User: The target is an anti-sigma factor antagonist, with this sequence: MAIIQSERDGVFIFKLDGKIIAPDVQELTDVVQNALSQANDSPKLVFDFKDVTGMDSSGLGALMKIYAAIHPLGGTIAVINVNKHVKNLIVMARLITVFRNFESEDEAIWELLNPPPESPQ

The starting nanobody, numbered sequentially like the target, is: QVQLVESGGGSVQAGGSLRLSCAASGVTLSYYNVGWFRQAPGKQREFVAAITDKKGIKYYADSVKGRFTITRDNAKNTMYLQMDSLKPEDTAVYYCNARTTDPGRRRYDYWGQGTQVTVSS

Computed backbone of the complex, before any changes:
């Protein structure tokens, strides 16, 4: 698995390449934890799944561990370019509100930095 | 008190151009994060483009990047969306939106009534 890390407008971007399965999930958590060592409060993370070829429950578990680490800081997570399989894993685990799904990096950054109000309209 | 009024919609052939305007009253748009969303019949509302309040950083959906340009004229309190190289899949009602910028305060979304854009093949 390869991970390309970048930062855009105060948002951490992790572009994932390959399979997110047991041997490789430790690399994912290590890369993210290293990035977060420089984070302020309310870290905002985008995971780009465009080049992800597979993911299992260990991969989902790694994302949950990352969320658990940032949630006390007010951190939030978006996912982009998820395929049907990855989306189904998130939905079946009832994590769709935790891992917000967007259609592009620009949309994800915008929505994480400018969340809509929660009032019913 | 607050109104966002869209204009500039209409019918155009594929490959054509339109410019949408969003004139604001009751708010000063430069103090808000402002953007365009669209909704085609039977589909969910989707993000199109946005511009931030202070730094003027622009965001675009992948489907419109390179074809659409968001701008803001603070003197006229008006936001624009220049839409070039229009495609039939751009057919939708386009809404302008203004969001409060202050985290930790009551958040407000202001929405216009929408303007119809129809692109014929």
């Amino acid at each position: 698995m390869a991970i390309i890390q970048s930062e855009r407008d105060g948002v951490f971007i992790f572009k994932l390449d390959g399979k997110i399965i047991a041997p490789d999930v430790q690399e994912l958590t290590d890369v993210v934890q290293n990035a977060l060592s420089q984070a302020n409060d309310s870290p905002k993370l985008v995971f780009d799944f465009k080049d992800v070829t597979g993911m299992d429950s260990s991969g989902l578990g790694a994302l949950m561990k990352i969320y658990a680490a940032i949630h006390p800081l007010g951190g939030t997570i978006a996912v982009i370019n998820v395929n049907k399989h990855v989306k189904n894993l998130i939905v079946m685990a009832r994590l769709i509100t935790v891992f917000r799904n967007f259609e592009s990096e620009d949309e994800a950054i915008w929505e994480l930095l400018n969340p809509p109000p929660e009032s019913p309209q | 008190q607050v109104q966002l009024v869209e204009s500039g919609g209409g019918s155009v052939q594929a490959g054509g151009s339109l410019r949408l305007s969003c004139a604001a009253s009751g708010v000063t748009l430069s103090y808000y994060n402002v953007g365009w969303f669209r909704q085609a019949p039977g589909k969910q509302r989707e993000f199109v483009a946005a511009i931030t309040d202070k730094k003027g950083i622009k965001y675009y959906a992948d489907s419109v990047k390179g074809r659409f340009t968001i701008t803001r004229d603070n003197a006229k309190n008006t936001m624009y969306l220049q839409m070039d190289s229009l495609k039939p899949e751009d057919t939708a009602v386009y809404y302008c939106n203004a969001r409060t910028t202050d985290p930790g305060r009551r958040r407000y979304d202001y929405w216009g009534q929408g303007t119809q854009v129809t692109v014929s093949s």

Expert: Every structure and every change in binding here is a computed prediction, not a measurement.

User: The binder's Arg99, in CDR3, forms a salt bridge with the target's Glu111, hydrogen-bonds to the Asn114 backbone and rests against Pro116. What happens to binding with R99L?

Expert: Predicted binding gets much weaker, and no reliable bound arrangement emerges. Leucine can make neither the salt bridge nor the hydrogen bond, which probably explains the loss. The starting design stays.

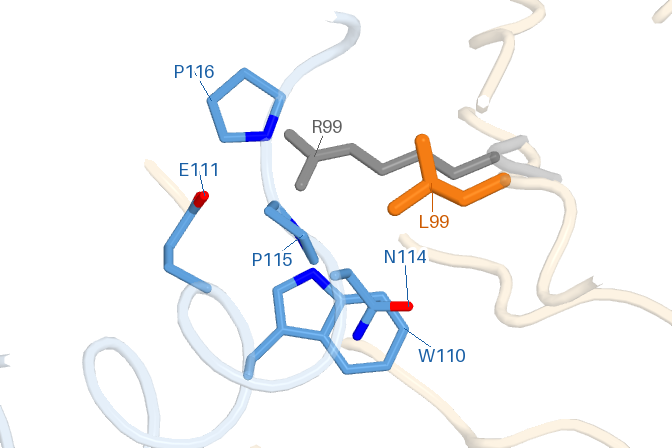
R99L, with the old side chain in gray, the new one in orange, and the target's Trp110, Glu111 and Asn114 to Pro116 in blue. These views use one predicted model apiece and draw its polar contacts as dashes; the text follows the consensus of the predictions, so the two can differ.

User: The binder's Asn33, in CDR1, touches the target's Trp110 and hydrogen-bonds to Asn114. Ala50, in CDR2, also touches Trp110. Is N33S+A50I tighter, looser or the same?

Expert: Far looser, by prediction, with no convincing fit, so both mutations are dropped. Isoleucine may crowd Trp110, but the two effects can't be separated.

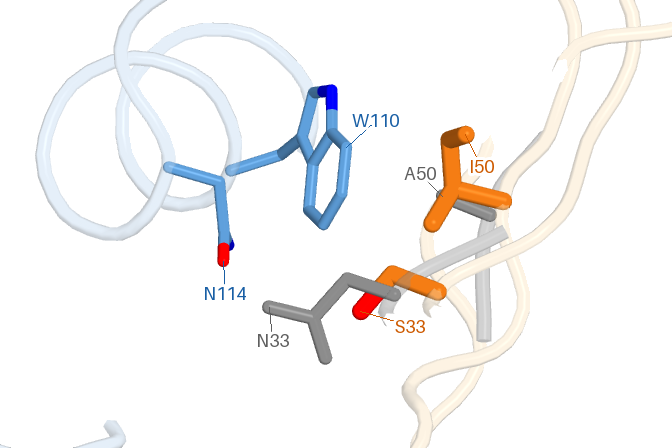
N33S+A50I beside the target's Trp110 and Asn114.

User: Asp109, in the binder's CDR3, lies against the target's Pro117. Would D109E hurt binding?

Expert: No, it should help, actually. Glu109 touches the same proline, so the contacts don't explain the gain, though a longer reach with the same charge may fit better. This mutant becomes the best design so far.

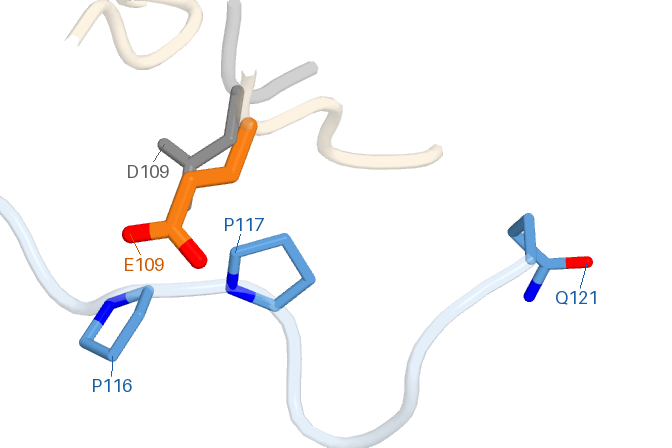
D109E near the target's Pro116, Pro117 and Gln121.

User: The binder's Pro103, also in CDR3, has no lasting contact with the target. What happens with P103S?

Expert: Nothing really; predicted binding is roughly unchanged. Serine makes no steady contact either, which likely explains the indifference. Pro103 stays.

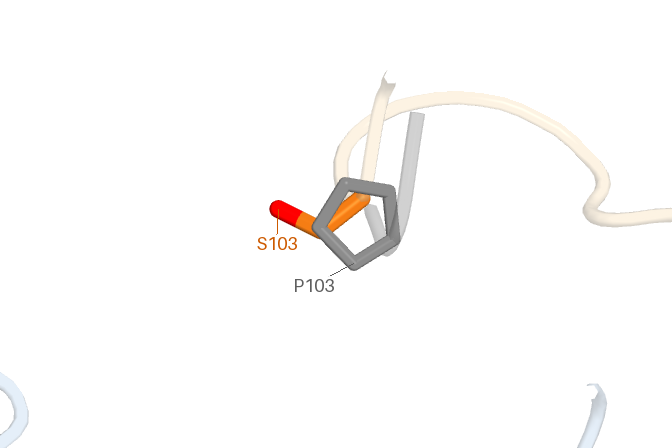
P103S, with no target residue close enough to draw.

User: With Glu109 in place, the binder's Arg99 still meets the target's Glu111, Asn114 and Pro116. What's the verdict on R99L here?

Expert: Much looser than the best design so far in the prediction, again without a dependable complex. Glu109 apparently can't make up for the missing arginine, so Arg99 stays.

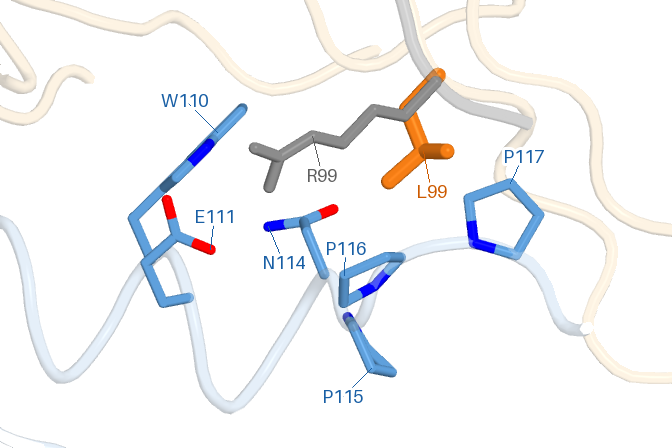
R99L near the target's Trp110, Glu111 and Asn114 to Pro117.

User: The binder's Tyr59, in CDR2, hydrogen-bonds to the target's Asp9 and sits against Asp106, Ile109 and Trp110. Its Arg107, in CDR3, touches Pro117. Would Y59L+R107Y hurt?

Expert: Yes, it's predicted to hurt badly, leaving the placement on the target uncertain. Leucine lacks tyrosine's hydroxyl and broad ring, a plausible cause, but losing the arginine could matter too. Neither mutation is kept.

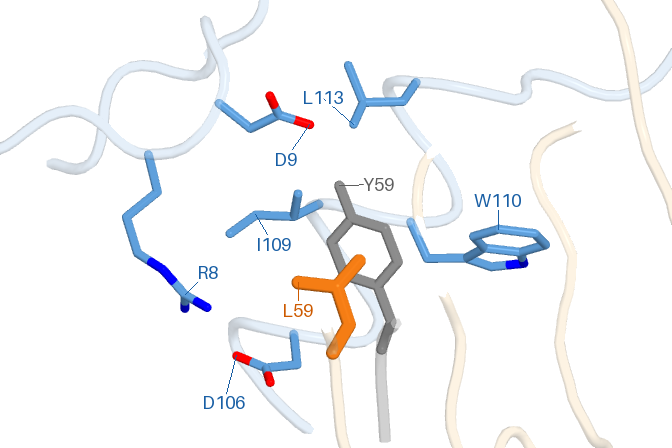
Y59L among the target's Arg8, Asp9, Asp106, Ile109, Trp110 and Leu113.

User: The binder's Asn33 contacts the target's Trp110 and Asn114, and its Glu109 contacts Pro117. What happens with N33V+E109D?

Expert: Binding is expected to weaken, so the pair is discarded. Val33 touches both target residues without the hydrogen bond, Asp109 still touches Pro117, and the binder's Phe37 and Arg99 now reach Trp110. E109D undoes an earlier gain, so valine may not be to blame.

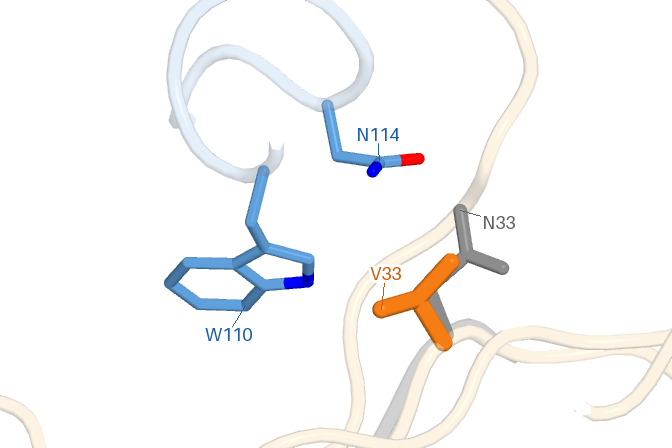
N33V beside the target's Trp110 and Asn114.

User: Back at the binder's Arg99, which holds the target's Glu111, Asn114 and Pro116, is R99F tighter, looser or the same?

Expert: Far looser, as modelled, with no trustworthy binding position. Phenylalanine offers bulk but no charge or side-chain hydrogen-bond donor, suggesting that size alone isn't enough. Arg99 remains.

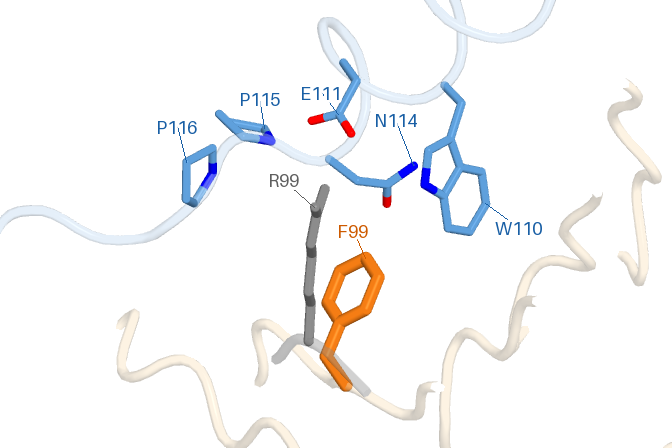
R99F near the target's Trp110, Glu111 and Asn114 to Pro116.

User: Thr52, in the binder's CDR2, leans on the target's Trp110. Would T52Y hurt?

Expert: Yes, it's predicted to hurt. Tyr52 touches Leu113 and Asn114 as well as Trp110, and the binder's Arg99 gains packing against Asn114. More contact needn't mean a better fit, and the ring may be too bulky beside this helix. Thr52 stays.

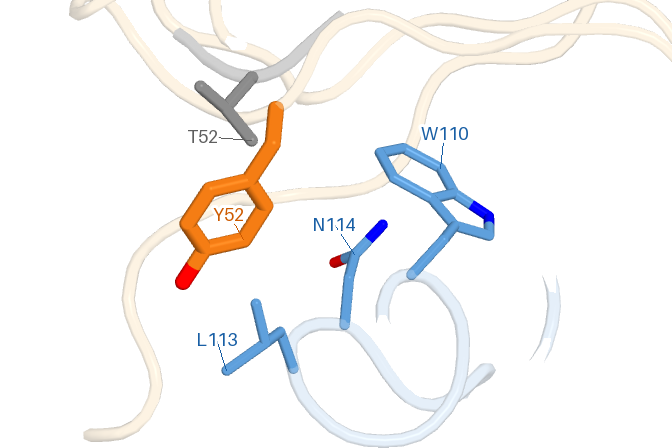
T52Y against the target's Trp110, Leu113 and Asn114.

User: What happens to binding with N33G, given that the binder's Asn33 touches the target's Trp110 and hydrogen-bonds to Asn114?

Expert: The prediction improves. Gly33 only grazes Trp110 and gives up the hydrogen bond, so that bond appears dispensable. Removing the side chain may give the tryptophan room or let CDR1 relax. This mutant, carrying N33G+D109E, is now the best design so far.

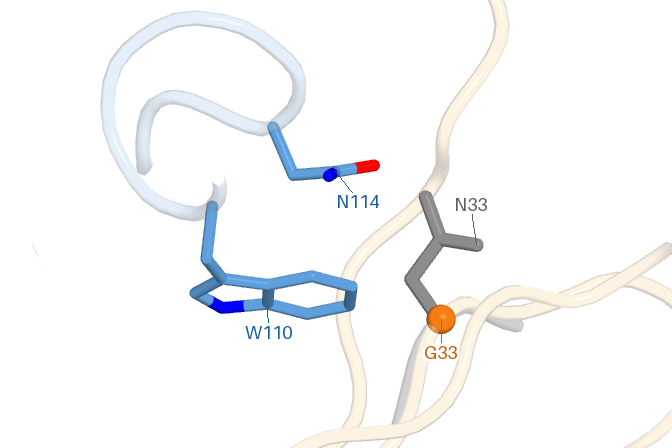
N33G beside the target's Trp110 and Asn114.

User: Neither Tyr31 in the binder's CDR1 nor Thr100 in its CDR3 touches the target consistently. What's the verdict on Y31T+T100L?

Expert: Tighter, by prediction. Neither new residue makes steady contact, but the binder's Arg107 now meets the target's Pro116 and hydrogen-bonds to its backbone. The binder's Glu46 also no longer sits close to the target's like-charged Glu103. The effect is probably indirect, perhaps through loop shape, and can't be credited to either mutation alone. Both join the best design so far.

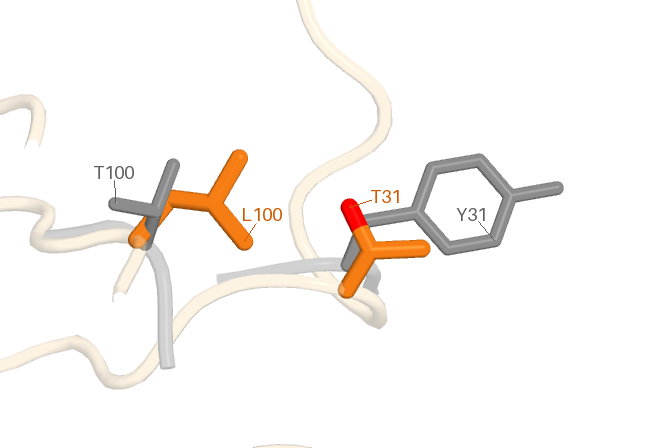
Y31T+T100L, with no target residue near enough to show.

User: The binder's Glu109 rests on the target's Pro117. Would E109F hurt?

Expert: Yes, the predicted loss is large. Phe109 touches both Pro116 and Pro117, while the binder's Arg99 and Arg107 lose their packing on Pro116. Aromatic rings often stack well on proline, but this one seems to displace more useful partners. Glu109 is retained.

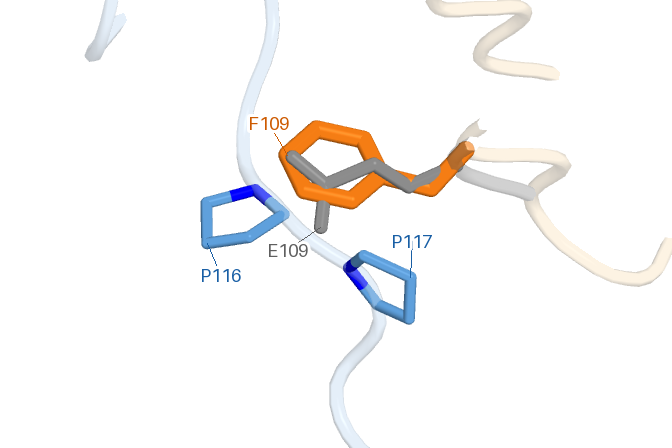
E109F against the target's Pro116 and Pro117.

User: What happens with R99S, replacing the binder's arginine that contacts the target's Glu111, Asn114 and Pro116?

Expert: Computed binding gets much weaker, with no credible docked structure. Serine is polar but short and uncharged, so the site probably needs reach and positive charge. Arg99 stays.

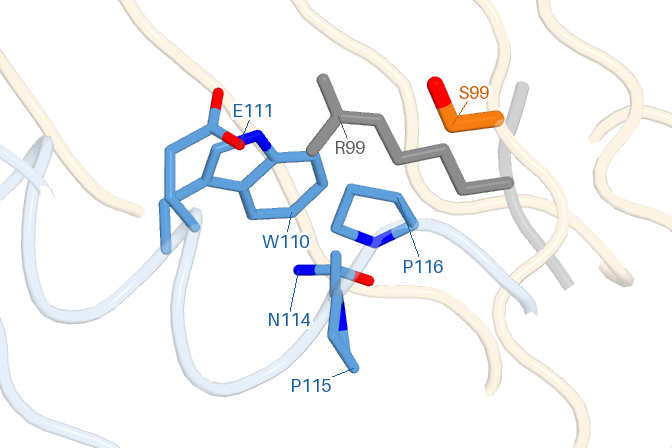
R99S near the target's Trp110, Glu111 and Asn114 to Pro116.

User: In the binder's CDR3, Tyr108 just brushes the target's Pro117, and Glu109 sits against it. Is Y108H+E109L tighter, looser or the same?

Expert: Looser, in the prediction, so neither is adopted. His108 and Leu109 meet Pro117 much as before, but the binder's Arg99 loses contact with Pro116, and Arg107 loses its hydrogen bond to that backbone. The resemblance to E109F suggests glutamate helps position the arginines, though histidine may contribute to the loss.

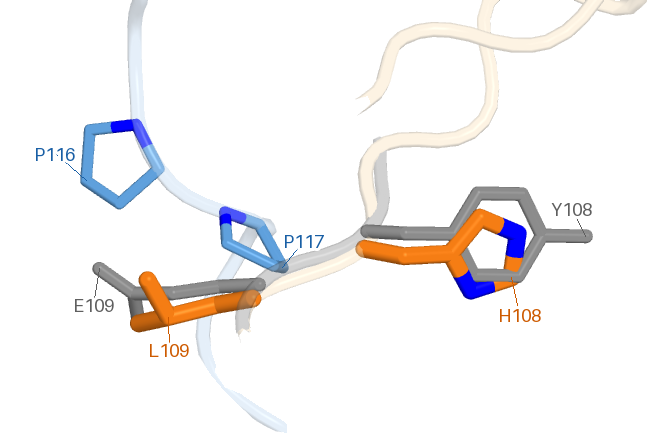
Y108H+E109L beside the target's Pro116 and Pro117.

User: The binder's Thr52 touches the target's Trp110, while its Arg107 lies along Pro115, Pro116 and Pro117 and hydrogen-bonds to the Pro116 backbone. Would T52W+R107I hurt?

Expert: Yes, it's predicted to hurt a lot. Trp52 touches Leu113 instead of Trp110, and Ile107 keeps only Pro117, with no hydrogen bond. Excess bulk at one site and lost reach at the other could both matter. The pair is dropped.

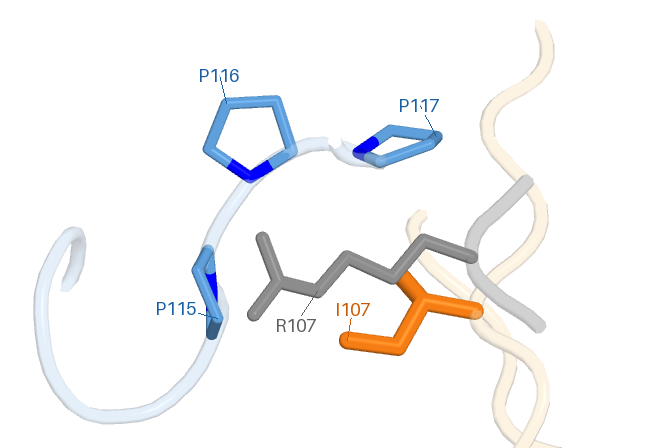
R107I beside the target's Pro115, Pro116 and Pro117.

User: Which design is best overall?

Expert: The one carrying Y31T+N33G+T100L+D109E, which has a confidently modelled interface and is predicted to bind far better than the start.

Its sequence is: QVQLVESGGGSVQAGGSLRLSCAASGVTLSTYGVGWFRQAPGKQREFVAAITDKKGIKYYADSVKGRFTITRDNAKNTMYLQMDSLKPEDTAVYYCNARLTDPGRRRYEYWGQGTQVTVSS

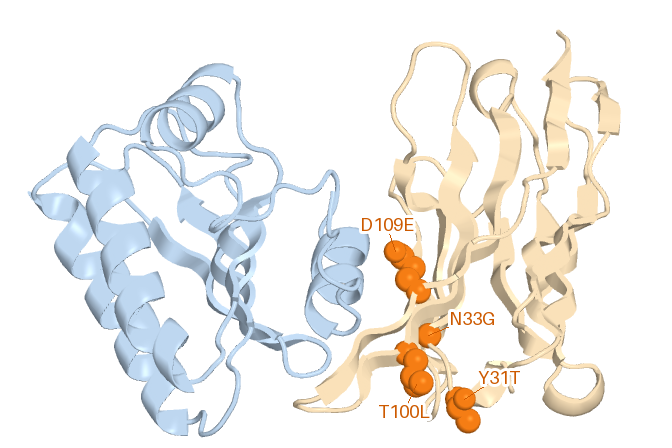
The whole final complex, with the target in pale blue, the binder in pale orange and side chains that differ from the start as orange spheres.

User: What does this target want from a binder?

Expert: The predictions favor a binder that cradles the target's Trp110 helix and follows the proline-rich stretch after it. The clearest preference is arginine at binder position 99, long and positive enough to pair with Glu111 and reach the Asn114 backbone. Arg107 runs along the prolines and bonds to the Pro116 backbone, though it is only ever replaced alongside another mutation. Glutamate is the preferred residue tried at binder position 109, next to Pro117.

Around Trp110, the models favor small side chains, Gly33, Ala50 and Thr52, together with the aromatic Phe47 and Tyr59. The binder's Tyr59 also hydrogen-bonds to the target's Asp9, while Lys65 and the Tyr60 backbone hold Asp106, although none of these is tested alone. Thr31 and Leu100 help as a pair without steady target contact.

The predictions argue against replacing Arg99 with an uncharged residue, putting large rings at binder position 52, and making binder position 109 hydrophobic. Extra contacts alone are a poor guide, since several mutants gain them and are still predicted to bind more weakly.